Replacements in a nanobody against a BPSL0067 family protein

The target is a BPSL0067 family protein from Oxalobacteraceae, or possibly one domain of it: MPYTAKKNFTEQAKIFGNGQCVALVRELTGAPASSTWREGDKLVDLLEINAPIAAGTAIATFFDGRYPNWPHGNHAAIFLRWVSNGIEVFHQWKGKAPHRRVLYFGRSQAQTFLRAEHYSVVK

The starting nanobody, numbered sequentially along its chain, is: QLQLVESGGGLVQAGGSMRLSCAASRNIDDIIAGWHRQAPGKQRELVAKIFFILTKYADSVKGRFTISRDNTKNTVYLQMNSLKVEDTAVYYCAADDLNRGITYWGQGTQVTVSS

The two are predicted to dock like this:
Amino acid sequence: MPYTAKKNFTEQAKIFGNGQCVALVRELTGAPASSTWREGDKLVDLLEINAPIAAGTAIATFFDGRYPNWPHGNHAAIFLRWVSNGIEVFHQWKGKAPHRRVLYFGRSQAQTFLRAEHYSVVK
Amino acid sequence: QLQLVESGGGLVQAGGSMRLSCAASRNIDDIIAGWHRQAPGKQRELVAKIFFILTKYADSVKGRFTISRDNTKNTVYLQMNSLKVEDTAVYYCAADDLNRGITYWGQGTQVTVSS
Repeated sequence: MPYTAKKNFTEQAKIFGNGQCVALVRELTGAPASSTWREGDKLVDLLEINAPIAAGTAIATFFDGRYPNWPHGNHAAIFLRWVSNGIEVFHQWKGKAPHRRVLYFGRSQAQTFLRAEHYSVVK
Repeated sequence: QLQLVESGGGLVQAGGSMRLSCAASRNIDDIIAGWHRQAPGKQRELVAKIFFILTKYADSVKGRFTISRDNTKNTVYLQMNSLKVEDTAVYYCAADDLNRGITYWGQGTQVTVSS
């Protein structure tokens, strides 16, 4: 089952947990430790079948179905909505307070965590 | 509220071409736009859909049909080439708003391909 944040979560002006991306997702959605996460549906596959995804759903980049404990190259965020060329998310990372950002489709030169194609629902 | 109005259907000879248009009442850039069809006695089926630059086609129409859109006119097109009698159907424009969980449908336009 997806992990979903409660309403009005984007109006909170605080750093979540230790300020890393996983801490925000866990605190807002109640998701367990990221070492236990499994890859759910890919966002591109949901788009392919016109399947809805709830605002507030936990999403992340996965490798071989798992969320790795790498120093970089992996990321977790909260899905907000589809936009014209990608998705809007709510996230944070060390050194950057919680904020909204658009992750685009079709940006082959962008880093993995900035590309919508690489995200899946956390289950 | 979103209204969709199809135009461009009619009678065409096999091997011919036709372009369908679907005018939306507002901007649909963040919505999956598509064409479905329903032949007599058959279930409605996806023909083509588009979101941003991402497109998908039914296998039966690949290479013959092209979906496109003009965001300045809020209009989605289906160019149908090399038409076959089996393409005869009512064609429906659809707009699938995944953010709201709502699908909007046009009223349909008849396409009849004669041999």

All structures here are generated by a model, and all effects on binding are predicted from them rather than measured.

Q: In the starting design, the current lead for now, binder D30 in CDR1 rests against target V83. Does the nanobody bind better with D30->S?

A: No, predicted binding is about the same, and D30 stays. Serine still reaches target V83, which suggests that this contact needs no negative charge.

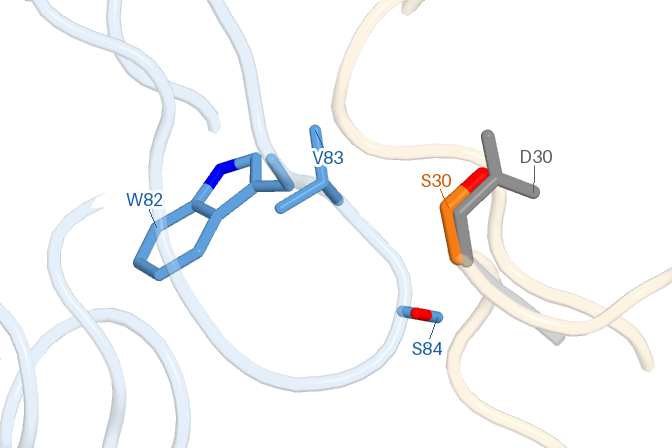
D30->S is shown with the old side chain in gray, the new one in orange, and target W82, V83 and S84 in blue. Dashes in these pictures mark polar contacts in a single prediction; the discussion ignores those that don't recur across predictions.

Q: Binder D29, also in CDR1, touches S84 in a target loop. What would you expect from D29->Y?

A: Expect weaker binding. Tyrosine touches the same serine and nothing more, so the ring seems to add bulk without finding a partner. The contacts alone do not explain the decline.

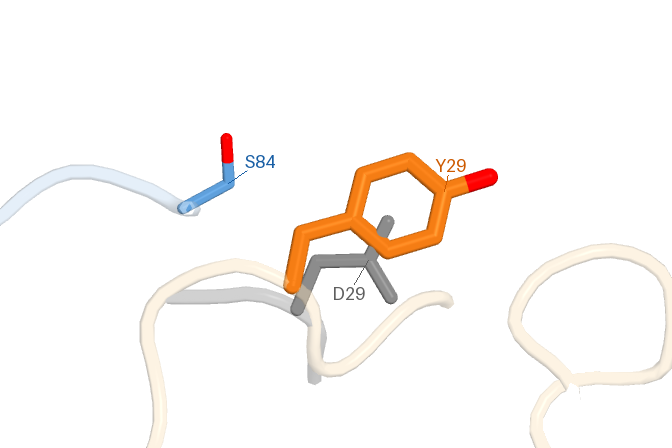
D29->Y is shown beside target S84.

Q: Binder N99 in CDR3 lies against target R81 and W82 and hydrogen bonds to the W82 backbone. Does binding get worse or better with N99->S?

A: Much worse, by prediction. The mutant cannot be placed reliably on the target. Serine is polar too, but is probably too short to make the same bond to the target strand.

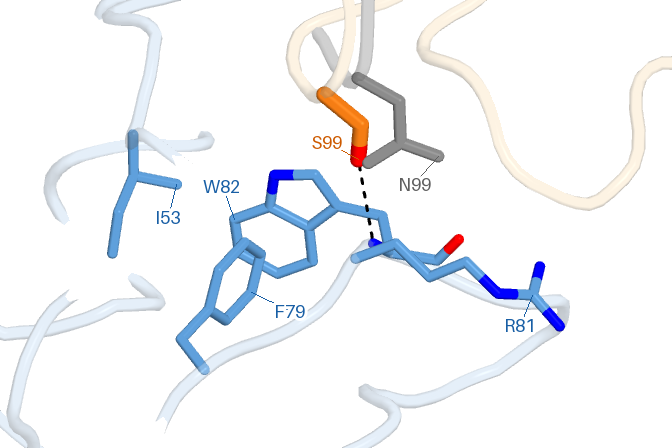
N99->S is shown with target I53, F79, R81 and W82.

Q: Binder F52 in CDR2 contacts the target loop residues N85 and F105. Does the nanobody bind better with F52->S?

A: Yes, predicted binding is better, and this mutant becomes the current lead. Serine gives up target F105 but stays against N85 and now hydrogen bonds to it. A small polar group appears to suit that amide better than a large nonpolar ring does.

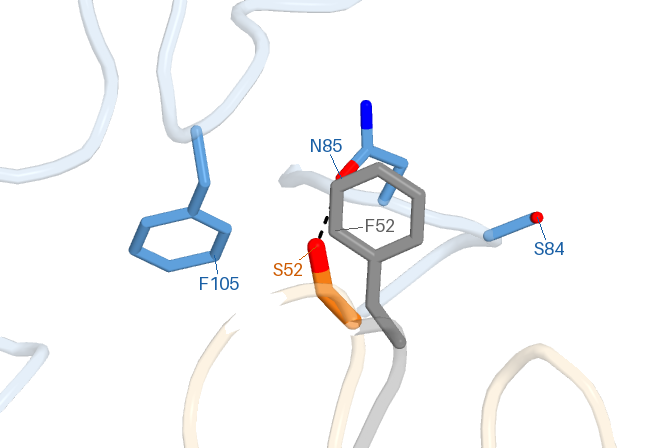
F52->S is shown with target S84, N85 and F105.

Q: Binder F51 in CDR2 sits among target L47, W82 and F105. What would you expect if F51->W were applied to the current lead?

A: Expect much weaker binding. Tryptophan keeps those partners and adds target N85 and G86, but binder D29 loses touch with target S84. The larger ring may push the nanobody out of position, at a cost the added contacts do not repay.

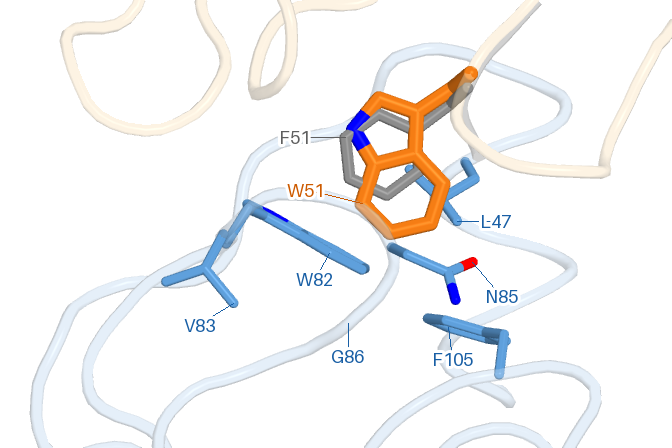
F51->W is shown with target L47, W82, V83, N85, G86 and F105.

Q: Binder I32 in CDR1 leans on target L47 and N50. Can you tell whether binding gets worse or better with I32->N?

A: Worse, according to the prediction. Asparagine stays against target L47 and hydrogen bonds to its backbone and to N50, while binder L98 gains contact with target L47. Polar groups must shed water to enter an interface, so the new bonds may be worth less than the nonpolar fit of isoleucine.

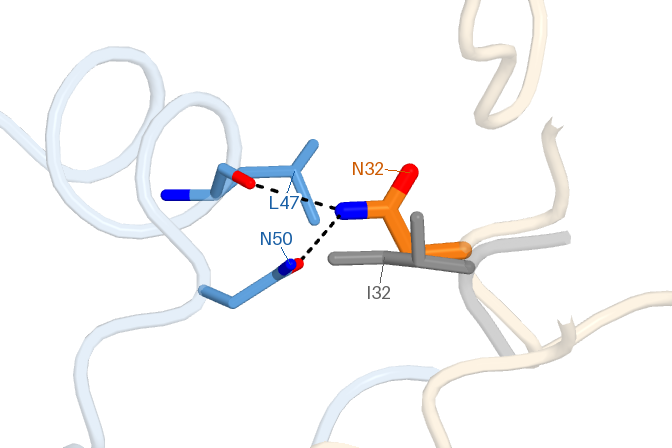
I32->N is shown with target L47 and N50.

Q: Binder L54 in CDR2 touches target F105. Does the nanobody bind better with L54->F?

A: Yes, computed binding improves, and the current lead now carries F52->S/L54->F. Phenylalanine keeps target F105 and also reaches V44 and L47 on a target helix. Its broader face probably buries more of this hydrophobic patch.

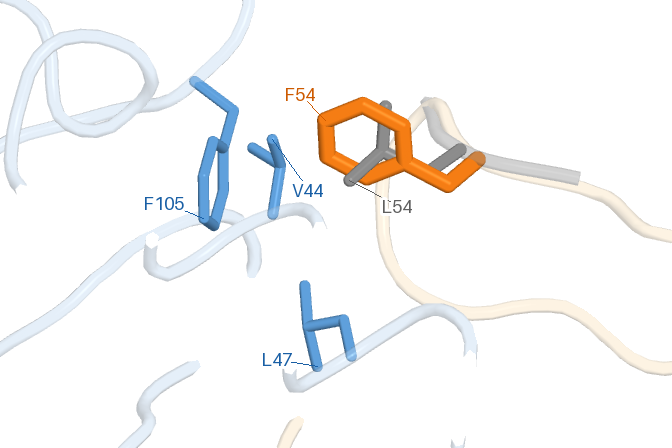
L54->F is shown with target V44, L47 and F105.

Q: In the current lead, binder F51 still meets target L47, W82 and F105. What would you expect from F51->M?

A: Expect far weaker binding. Methionine holds on to target L47 but loses both aromatic partners. Hydrophobicity alone seems insufficient here, since a slim, flexible chain offers less surface than a flat ring.

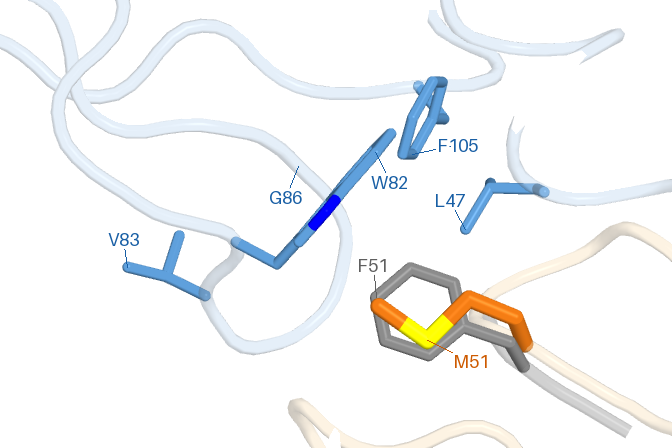
F51->M is shown with target L47, W82, V83, G86 and F105.

Q: Take the same binder F51, between target L47, W82 and F105. Does binding get worse or better with F51->D?

A: Far worse in the model, which finds no dependable bound arrangement. Aspartate would remove the ring and put a charge among nonpolar side chains, where burying it is likely to be costly.

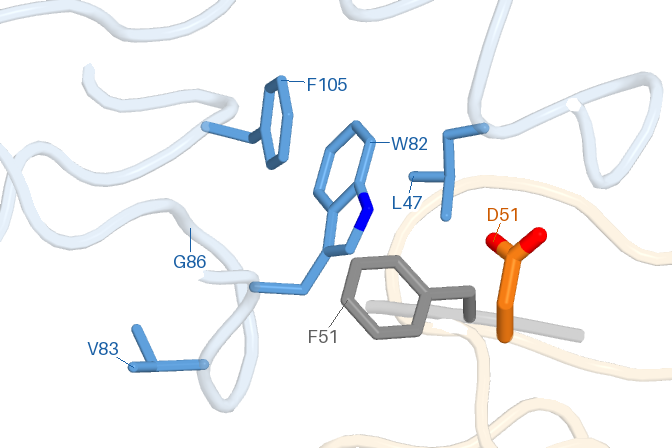
F51->D is shown with target L47, W82, V83, G86 and F105.

Q: Binder L98 in CDR3 rests on target N50 and W82 in the current lead. Does the nanobody bind better with L98->W?

A: No, it is predicted to bind much worse. Its position on the target becomes too uncertain for contacts to be read. Plausibly, the space that accepts leucine cannot hold a rigid double ring.

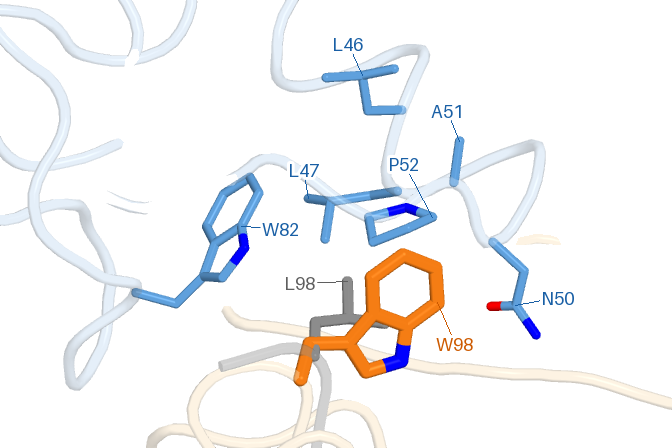
L98->W is shown with target L46, L47, N50, A51, P52 and W82.

Q: In the current lead, binder D30 forms a salt bridge with target R81 as well as touching V83. What would you expect from D30->F?

A: Expect a large drop in binding. Phenylalanine still touches target V83, but the salt bridge is gone. Either the lost charge or the bulky nonpolar ring could be responsible, and this mutant alone cannot separate them.

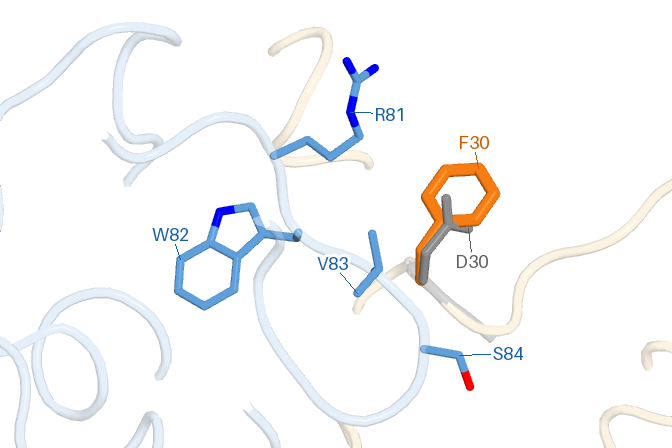
D30->F is shown with target R81, W82, V83 and S84.

Q: Start again from binder D30, paired with target R81 and touching V83. Can you tell whether binding gets worse or better with D30->N?

A: Most likely neither, as the prediction hardly moves, and D30 is kept. Asparagine also retains target V83 and loses the salt bridge. The charge therefore looks dispensable, and the trouble with phenylalanine is more probably its size or nonpolar character.

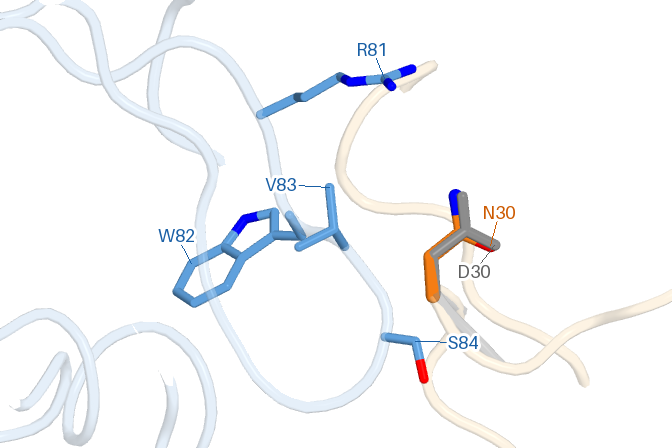
D30->N is shown with target R81, W82, V83 and S84.

Q: Binder F54 spans target V44, L47 and F105. Does the nanobody bind better with F54->T?

A: No, predicted binding is far worse, and no trustworthy complex emerges. Threonine is probably too short and polar to cover the patch. That fits the comparison with leucine, which reaches less of the patch than phenylalanine and fares less well.

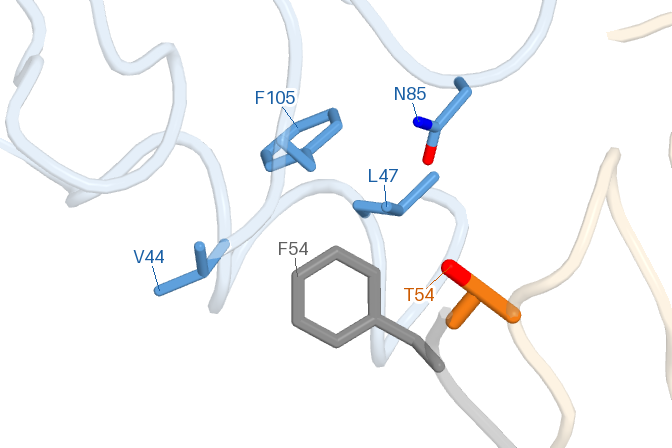
F54->T is shown with target V44, L47, N85 and F105.

Q: Binder I32 remains against target L47 and N50. What would you expect if I32->Q were applied?

A: Expect weaker binding. Glutamine hydrogen bonds to target N50 but leaves L47. Elsewhere, binder D29 parts from target S84, binder K49 loses its bond to the target L47 backbone, and binder F51 loses target F105. The longer side chain may shift the whole interface, and both amides tried here suggest that a hydrogen bond is a poor trade for isoleucine's fit.

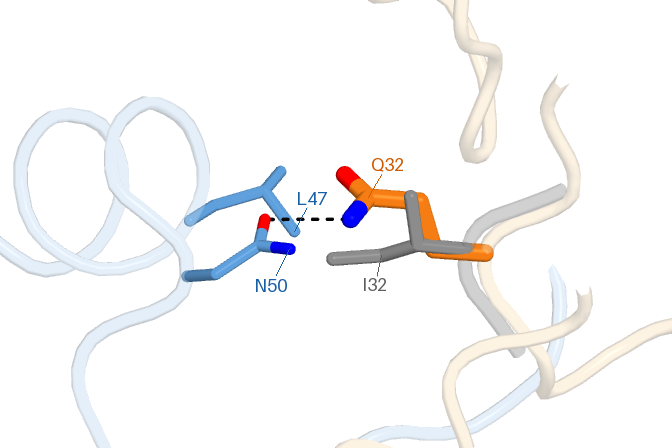
I32->Q is shown with target L47 and N50.

Q: Binder K49 in CDR2 lies along target E48 and hydrogen bonds to target N50 and the backbone of L47 and E48. Does binding get worse or better with K49->I?

A: Much worse, as computed, with no clear placement on the target. Lysine's amino group probably anchors the nanobody to backbone carbonyls near the end of the target helix. The isoleucine side chain can donate no hydrogen bonds.

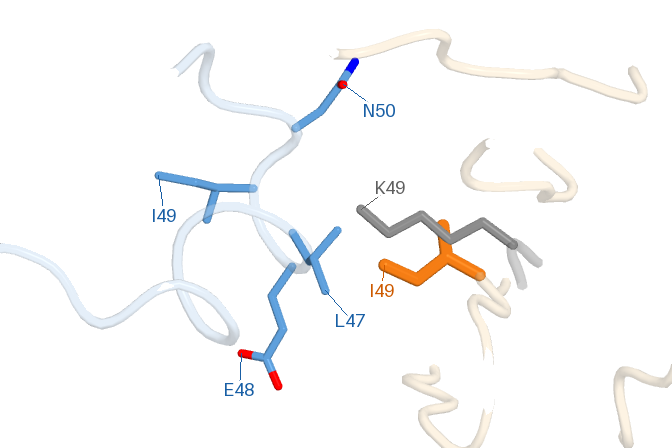
Binder K49->I is shown with target L47, E48, I49 and N50.

Q: Consider binder K49 again, bonded to target L47, E48 and N50. Does the nanobody bind better with K49->L?

A: No, the prediction is again far worse, and the bound position is uncertain. Leucine branches farther from the backbone than isoleucine does, so their shared result points to the loss of lysine's reach and charged tip more than to one awkward shape.

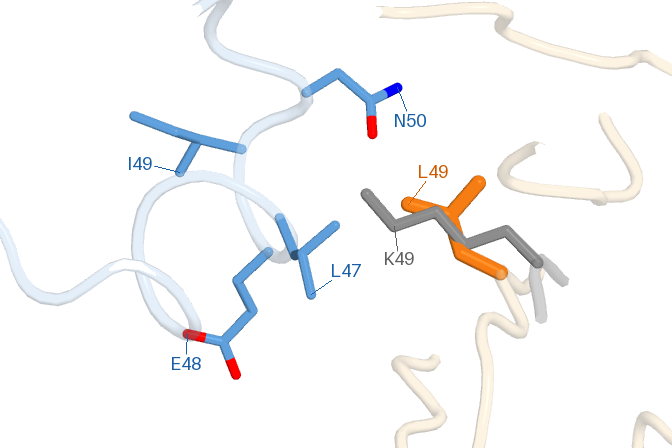
Binder K49->L is shown with target L47, E48, I49 and N50.

Q: Binder D96 in CDR3 touches target N50 and hydrogen bonds to it. What would you expect from D96->N?

A: Expect roughly unchanged binding, so the current lead keeps D96. Asparagine preserves the contact but not the hydrogen bond. That bond seems to add little, perhaps because binder K49 also bonds to target N50.

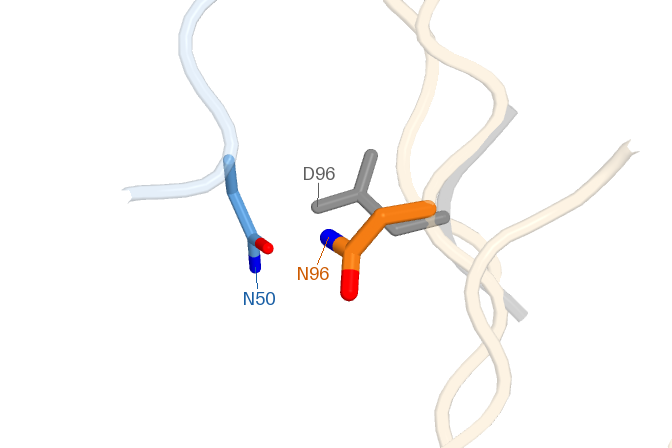
D96->N is shown beside target N50.

Q: Binder S52 sits against target N85 and hydrogen bonds to it. Can you tell whether binding gets worse or better with S52->T?

A: Worse, the model predicts. Threonine touches target N85 and F105 without making the hydrogen bond, and binder F51 loses target F105. The added methyl group may turn the hydroxyl away and disturb the neighboring ring. Like the original phenylalanine, threonine reaches F105 yet fares worse than serine.

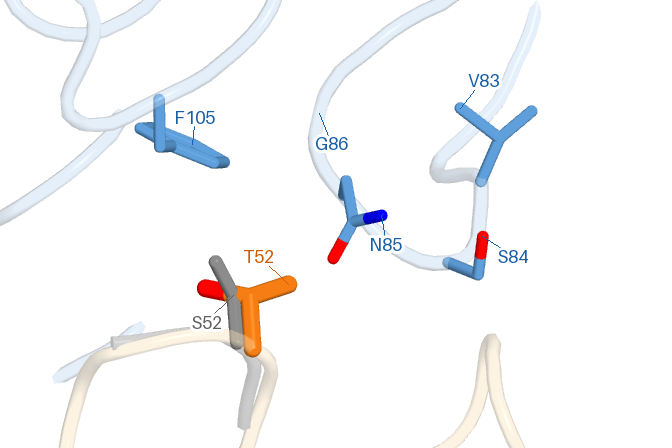
S52->T is shown with target V83, S84, N85, G86 and F105.

The best design overall carries F52->S/L54->F and is predicted to bind far better than the start, with a confidently modelled interface: QLQLVESGGGLVQAGGSMRLSCAASRNIDDIIAGWHRQAPGKQRELVAKIFSIFTKYADSVKGRFTISRDNTKNTVYLQMNSLKVEDTAVYYCAADDLNRGITYWGQGTQVTVSS

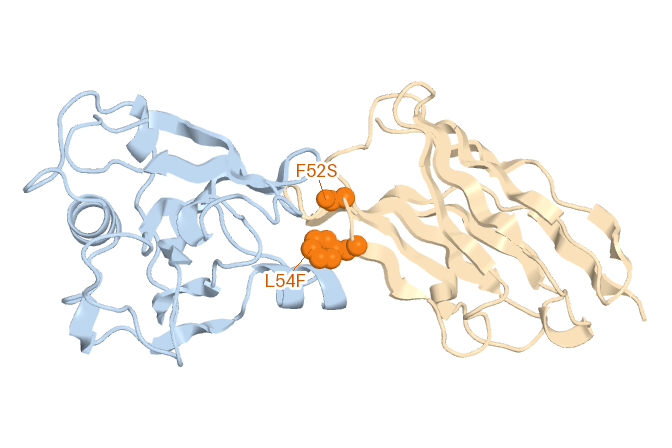
The whole final complex is shown with the target in pale blue, the binder in pale orange, and the side chains changed by F52->S/L54->F as orange spheres.

The predictions favor a binder that covers the target's hydrophobic V44, L47, W82 and F105 with side chains of well-matched size. Phenylalanine is the best residue tried at binder positions 51 and 54, supported by isoleucine at 32 and leucine at 98. Around these, the favored polar contacts are binder K49 to target N50 and the backbone of L47 and E48, binder N99 to the target W82 backbone, and binder S52 to target N85. Binder K56 forms a salt bridge with target E48 and binder I53 touches target F105, but neither is tested.

There is some freedom at binder position 30, which accepts serine or asparagine, and at 96, which accepts asparagine. Elsewhere on the binder, the predictions argue against large rings at 29, 30, 52 and 98, threonine at 52 or 54, amides at 32, branched nonpolar residues at 49, a shorter side chain at 99, and a larger, slimmer or charged substitute for the ring at 51.